# Substitutions in a minibinder against a SnoaL-like protein

The starting design was a 92-residue minibinder directed at a bacterial SnoaL-like domain-containing protein.

Target sequence: MLSLQELSDRVEIQDLIARYAHAIDDQDWDALDRVFTEDAVIDYTELGGAKGSRAETKRYLAEAMPSFSAFQHLSTTTRLDLDGDRAKARTILFNPMVMQHEGEERVFFIGLWYCDDLVRTPEGWRIAHRREQKCWSYNAPAGLLP

Starting binder: MKKKKKSKKTKKKLKSPKGKKIIKELKKELKKLRKKEDFPFPNLTFFIENALDQEDEEALKSKLKFLEEMSGPPSDPFYKVIRLLRELLKNN

Computed backbone of the complex, before any changes:
Amino acid sequence: MLSLQELSDRVEIQDLIARYAHAIDDQDWDALDRVFTEDAVIDYTELGGAKGSRAETKRYLAEAMPSFSAFQHLSTTTRLDLDGDRAKARTILFNPMVMQHEGEERVFFIGLWYCDDLVRTPEGWRIAHRREQKCWSYNAPAGLLP
Amino acid sequence: MKKKKKSKKTKKKLKSPKGKKIIKELKKELKKLRKKEDFPFPNLTFFIENALDQEDEEALKSKLKFLEEMSGPPSDPFYKVIRLLRELLKNN
């Protein structure tokens, strides 16, 4: 039986995960301040990206994402383990992307998980640690992914 | 808002014999970096190579500025890439 607090927490965390996806797809890097703690550790290295704090990640994303002409971060099924003021989430991401490569428009796809540790803060729930875990890719340009 | 287009002058500079030689050397260096274990930004080498192939001077300038902000002494793995990008993008 879920308490009112547990229901509220689960809905808020789902909104948080959606907020991340829209922040990236809109290239609204400042919206990430309402997603991650300031001292978060964000690890995109399994997909060839950066590892760093919130500020370092915002800088990396602002540099990396304009290399693509289009992308969507489809955050889907989330497994959420809630424990008081902390939570663990594992979210399936389906990530179609488009870029100009070798004189043509290349459409490609990445399948991965976001593995998140979350904490309740005075401003609400935030992600304190994130790691990408690669599952598959299709048609990705050679050299983009490890 | 429309994405800015590369100018004819920019494409001509990158296609000069000097520019082509620097681009060839840049691609060699980027391949070496991708082979290193524990390389902090492996996809960054891909983005630079793609910008070279697209002759995208704005992207190359952005990549150079990003590298300069995070790089330090000549022993930095990106040092040679930074030097070559500076040479490639130098105004004549």

Binder helix 3 lay across target loops and a strand, with Phe46 and Phe47 against largely nonpolar surfaces. Helix 4 met the target helix bearing Tyr60 and Glu63. All structures and binding effects here were computed and would need experiments to confirm them.

Each variant was compared with the reference, the best design up to that point. Residues belong to the binder unless marked as the target's.

## 1. Glu37 and Phe41

With proline in place of Glu37 and tyrosine in place of Phe41, the variant was predicted to bind better than the starting design. Loop position 37 had no stable target contact either way, and Tyr41 rested on target Ala50 and Tyr60 as phenylalanine had. Proline may have stiffened the loop, but the contacts did not explain the gain. Both substitutions were kept.

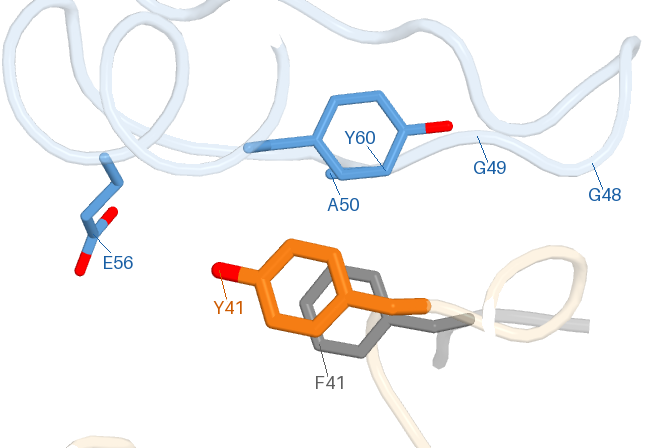
Tyrosine in place of Phe41 near target Ala50 and Tyr60, with the old side chain gray, the new one orange and target residues blue. Only one of the repeated predictions is pictured each time, with dashes for its possible hydrogen bonds; the text counts only contacts that most of the models share.

## 2. Phe47

Leucine in place of Phe47 appeared beneficial to predicted binding and was carried forward. It still lay against target Ala64, Ser67 and Phe68, though no longer Leu144. Meanwhile Asn50 reached target Met99, and Lys63 gained a hydrogen bond to target Ser67. A smaller hydrophobic side chain may have let its neighbors settle closer.

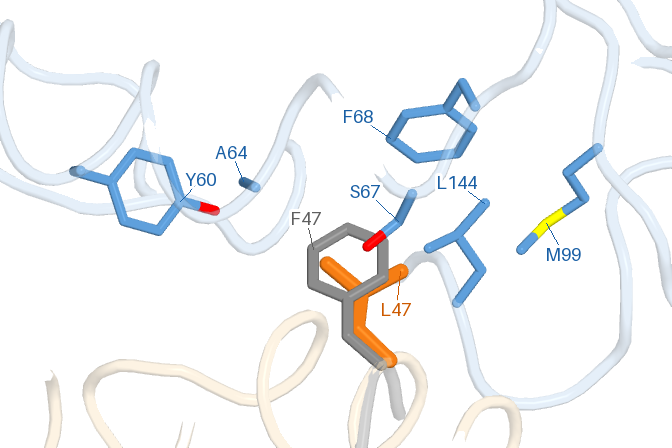
Leucine in place of Phe47, with target Ala64, Ser67, Phe68 and Leu144.

## 3. Tyr41, Phe46 and Leu47

With leucine in place of Tyr41, isoleucine in place of Phe46 and arginine in place of Leu47, affinity was estimated to be far below the reference's. No reliable bound arrangement emerged, leaving no new contacts to read. Removing aromatic rings and bringing charge to the patch around target Phe68 could each have hurt. The reference stood.

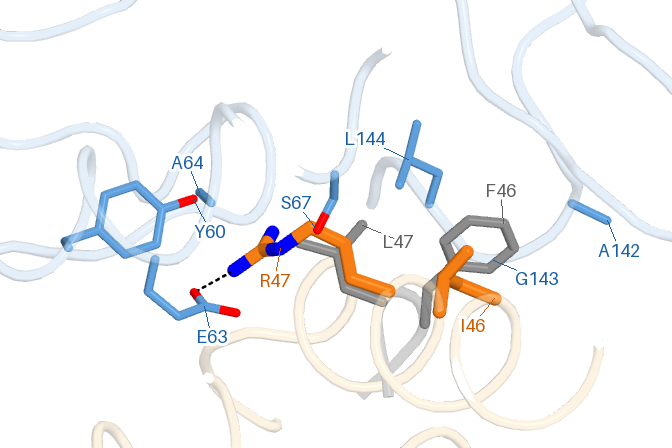
Isoleucine in place of Phe46 and arginine in place of Leu47, with target Ala64, Ser67 and Leu144.

## 4. Gln54 and Ser62

Given asparagine in place of Gln54 and glutamate in place of Ser62, the binder lost much of its predicted affinity, and both were dropped. Asn54 preserved the hydrogen bond to the backbone of target Gln100. Ser62, however, had hydrogen-bonded to target Glu63, and glutamate put a like charge there. Repulsion was the likelier culprit, and Leu47 also slipped off target Phe68.

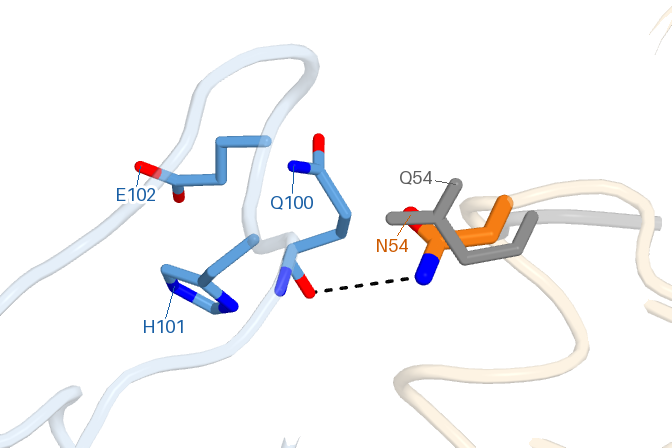
Asparagine in place of Gln54, beside target Gln100 and His101.

## 5. Lys21, Asn43 and Ala59

For alanine in place of Lys21, methionine in place of Asn43 and serine in place of Ala59, the prediction was, in a word, better. Met43 gave up asparagine's side-chain hydrogen bonds to target Gly48 and Tyr60, but retained the backbone bond to Gly48 and packing against target Gly48 and Leu144. A nonpolar side chain plausibly suited this spot, although the substitutions were not tested separately. Position 21 stayed off the interface, and position 59 only grazed it. This became the reference.

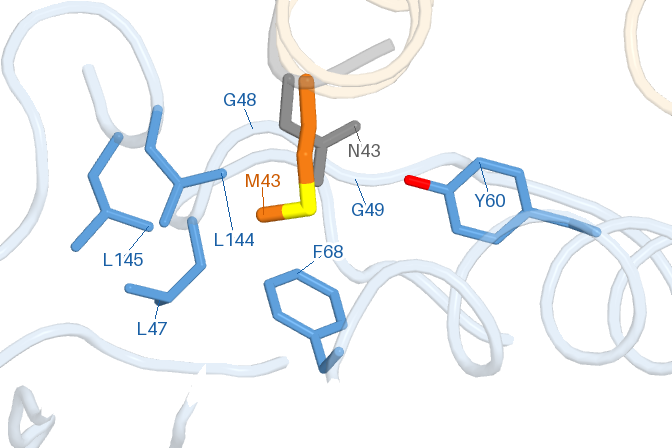
Methionine in place of Asn43, among target Gly48, Tyr60 and Leu144.

## 6. Leu26

With alanine in place of Leu26, the binder was expected to bind about equally well. Neither side chain made lasting contact with the target from helix 2, consistent with that indifference. Leucine stayed.

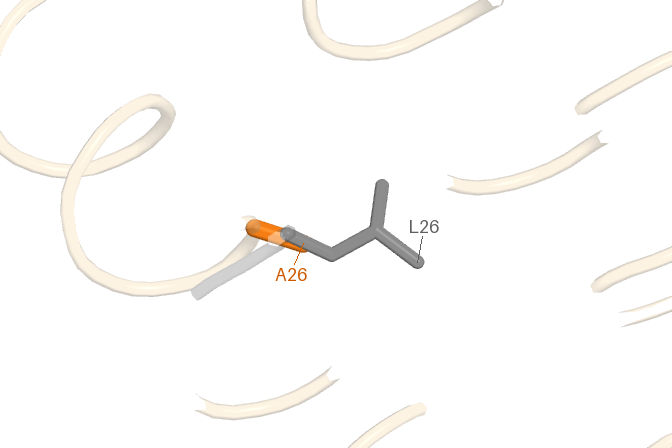
Alanine in place of Leu26, with no target residue close enough to draw.

## 7. Arg34, Pro40 and Phe46

According to the prediction, lysine in place of Arg34, asparagine in place of Pro40 and leucine in place of Phe46 made binding far worse. Phe46 had spanned target Met99, His101, Pro141, Gly143 and Leu144, whereas leucine missed Met99 and Gly143. Lys34 also lost arginine's contact with target Gly143, while position 40 remained peripheral. Leucine was probably too small to cover the ring's patch, and new contacts at Pro42 and Met43 did not compensate. None was kept.

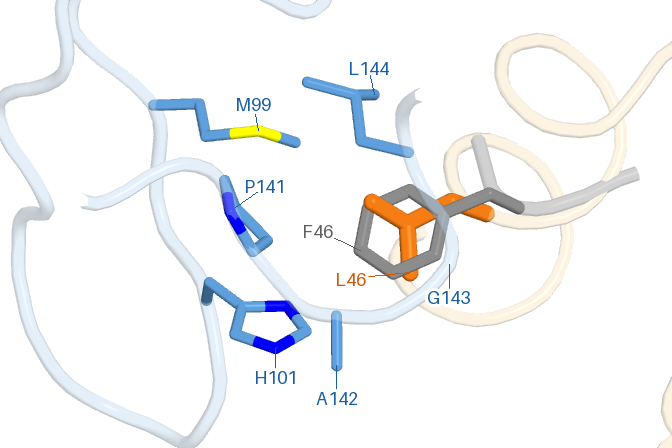
Leucine in place of Phe46, with target Met99, His101, Pro141 and Leu144.

## 8. Pro40, Phe46 and Gln54

Lysine in place of Pro40, aspartate in place of Phe46 and glutamate in place of Gln54 appeared highly detrimental to predicted binding and were discarded. Asp46 held only target Gly143 and Leu144, Met43 lost that same leucine, and Lys40 merely brushed the target. Glu54 added hydrogen bonds to the backbone of target Glu102 and Gly103. These probably could not offset trading a broad ring for a short, charged group on a largely nonpolar surface.

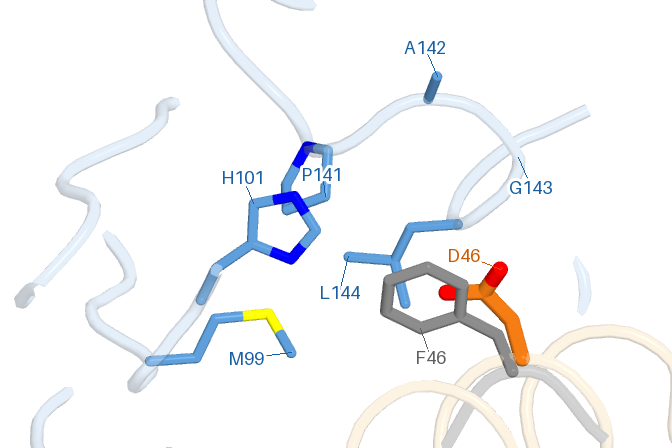
Aspartate in place of Phe46, with target Met99, His101, Gly143 and Leu144.

## 9. Lys18, Phe39 and Asp76

With glutamate in place of Lys18, asparagine in place of Phe39 and serine in place of Asp76, estimated affinity was higher than the reference's. None of these positions engaged the target steadily, before or after. Met70 newly packed against target Glu56 and Arg59, hinting at an indirect shift whose cause was unclear. All three were carried forward.

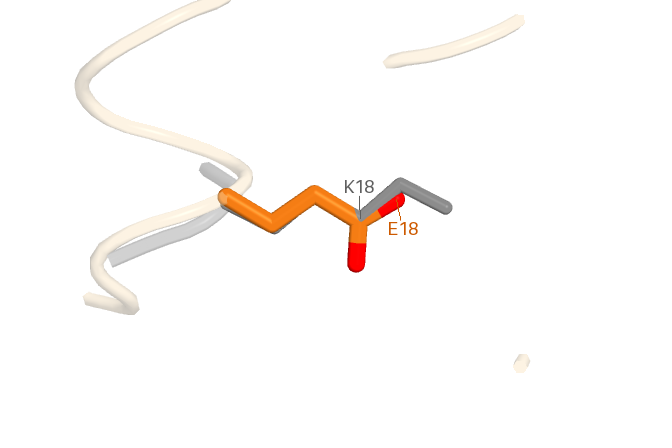
Glutamate in place of Lys18, with no target residue within drawing range.

## 10. Lys13, Leu26 and Met70

With phenylalanine in place of Lys13, alanine in place of Leu26 and glutamate in place of Met70, the binder roughly kept its predicted affinity. Positions 13 and 26 lay off the interface. Glu70 left target Glu56 and formed a salt bridge with target Arg59, but Glu69 lost its own bridge to that arginine. Phe46 and Phe66 also shed some packing. The reference was unchanged.

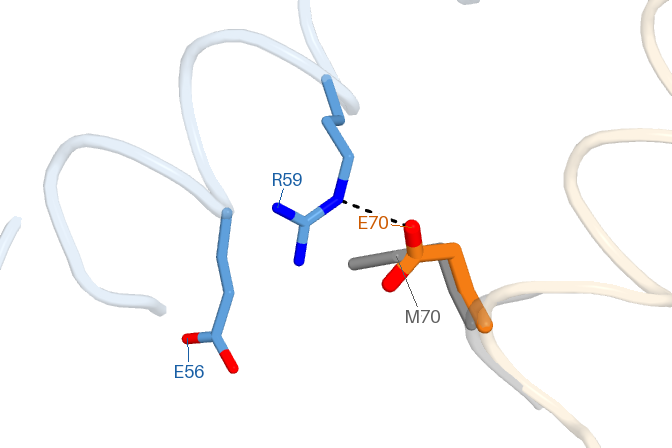
Glutamate in place of Met70, near target Glu56 and Arg59.

## 11. Lys6, Lys13 and Met70

Arginine in place of Lys6, phenylalanine in place of Lys13 and glutamate in place of Met70 could be summed up as neutral for predicted binding. The helix 1 positions stayed clear of the target, and Glu70 again took over target Arg59 from Glu69. None was adopted.

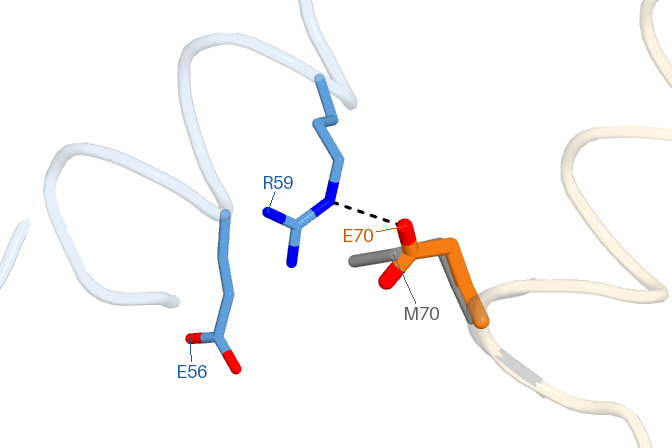
Glutamate in place of Met70, with target Arg59 and Glu56.

## 12. Ser62, Lys63 and Phe66

With tyrosine in place of Ser62, asparagine in place of Lys63 and glutamine in place of Phe66, the binder was expected to bind far worse. Asn63 hydrogen-bonded to target Glu63 but lacked lysine's salt bridge and its bond to target Ser67. Gln66 touched target Glu63 but lost the ring's contacts with target Arg59 and Tyr60. Tyr62 found new contacts around target Ala62, apparently too little to replace the lost charge pairing and packing. The set was rejected.

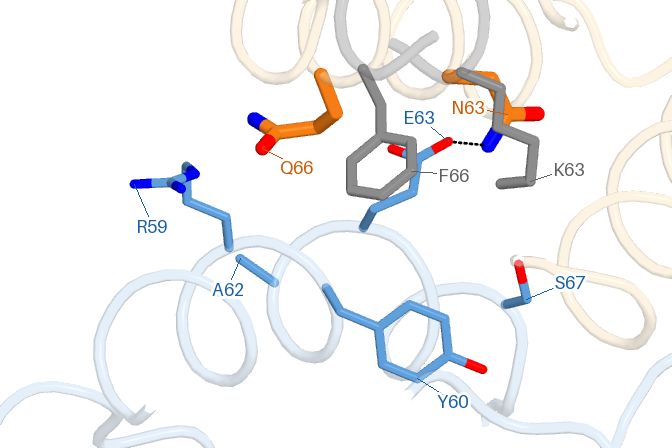
Glutamine in place of Phe66 and asparagine in place of Lys63, with target Tyr60, Glu63 and Ser67.

## 13. Met70

According to the prediction, glutamate in place of Met70, on its own, bound much like the reference. The salt bridge to target Arg59 moved from Glu69 to Glu70, suggesting that one ion pair simply replaced another. Methionine remained.

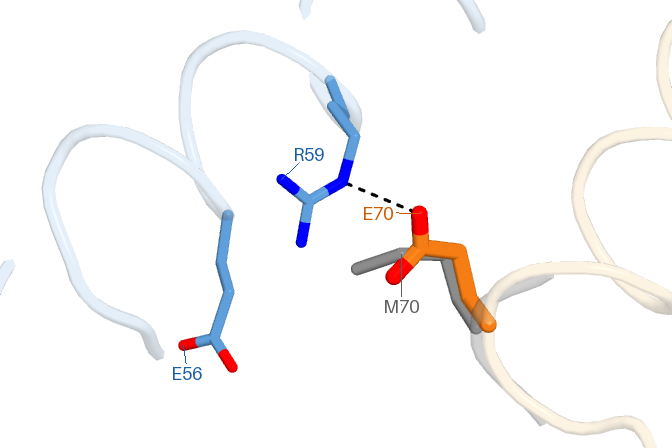
Glutamate in place of Met70, beside target Glu56 and Arg59.

## 14. Met70 and Lys80

Glutamate in place of Met70 with proline in place of Lys80 appeared inconsequential for predicted binding, and neither was kept. Position 80, in helix 5, lay away from the target. The salt bridge swap recurred, while Arg34 lost target Gly143 and Gln54 lost its hydrogen bond, at no evident cost.

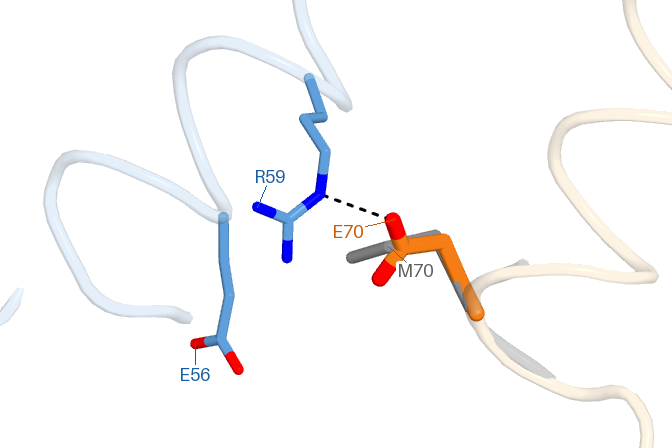
Target Glu56 and Arg59 alongside glutamate in place of Met70.

## 15. Arg34 and Met70

With isoleucine in place of Arg34 and glutamate in place of Met70, estimated affinity was close to the reference's, so the reference stood. Glu70 again paired with target Arg59 at Glu69's expense. Ile34 only skimmed target Gly143, suggesting that arginine's packing there mattered little and was not the main loss in variant 7.

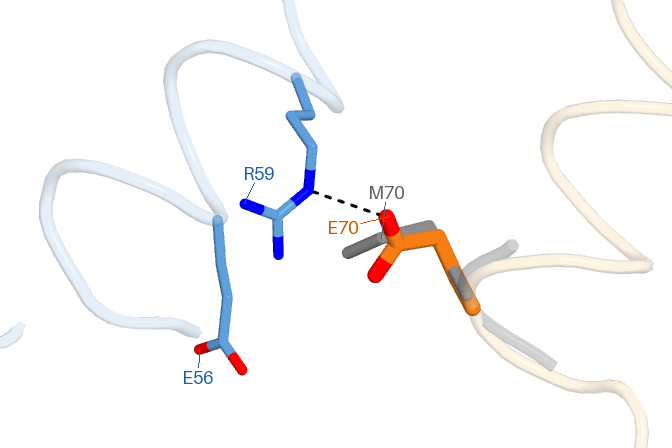
Glutamate in place of Met70, shown with target Glu56 and Arg59.

## 16. Pro42, Lys65 and Phe66

With arginine in place of Pro42, tyrosine in place of Lys65 and tyrosine in place of Phe66, the binder lost predicted affinity. Arg42 added a backbone hydrogen bond to target Gly48 and reached target Pro146, and Tyr66 preserved phenylalanine's contacts. Tyr65 lost lysine's faint touch on target Arg59, and Glu69's salt bridge vanished without replacement. That may have contributed, but the contacts gave no clear explanation. None was retained.

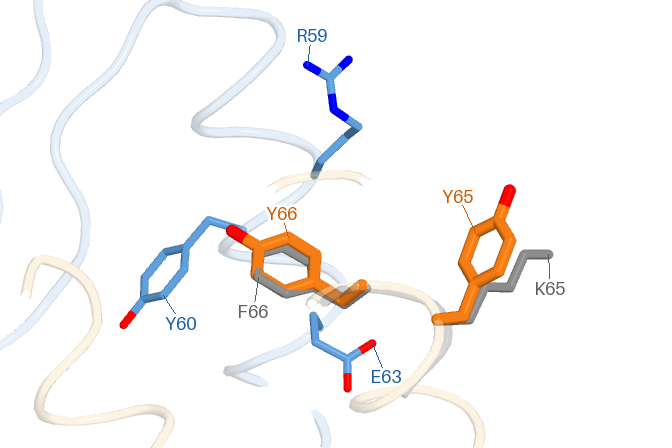
Tyrosines in place of Phe66 and Lys65, near target Arg59, Tyr60 and Glu63.

## The resulting design

Variant 9 was the best overall, combining the substitutions from variants 1, 2, 5 and 9. It was predicted to bind far better than the start, with a confidently modelled interface.

Final binder: MKKKKKSKKTKKKLKSPEGKAIIKELKKELKKLRKKPDNPYPMLTFLIENALDQEDEESLKSKLKFLEEMSGPPSSPFYKVIRLLRELLKNN

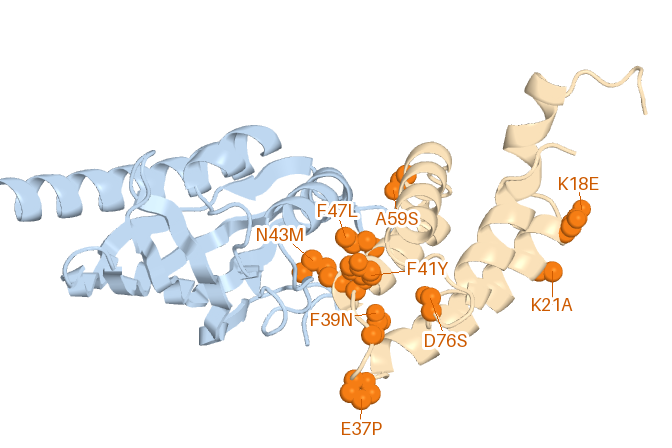
The final complex, with the target pale blue, the binder pale orange and side chains that differ from the start as orange spheres.

## What this target wants

The predictions favored a hydrophobic face on helix 3: phenylalanine at 46 across the patch from target Met99 to Leu144, leucine at 47 against target Ala64 and Phe68, and probably methionine at 43, its backbone bonded to target Gly48. Aromatic rings at 41 and 66 flanked target Tyr60, while polar Asn50 and Gln54 bonded to the target's Gln100–His101 strand.

On helix 4, they favored a small hydrogen-bonding residue at 62 and lysine at 63 facing target Glu63, with a glutamate at 69 or 70 for target Arg59. Methionine and glutamate served about equally at 70.

Smaller or charged residues at 46, arginine at 47, an acid at 62, and joint loss of Lys63 and the ring at 66 all accompanied large predicted losses. These looked best avoided, although each was tried only alongside other substitutions.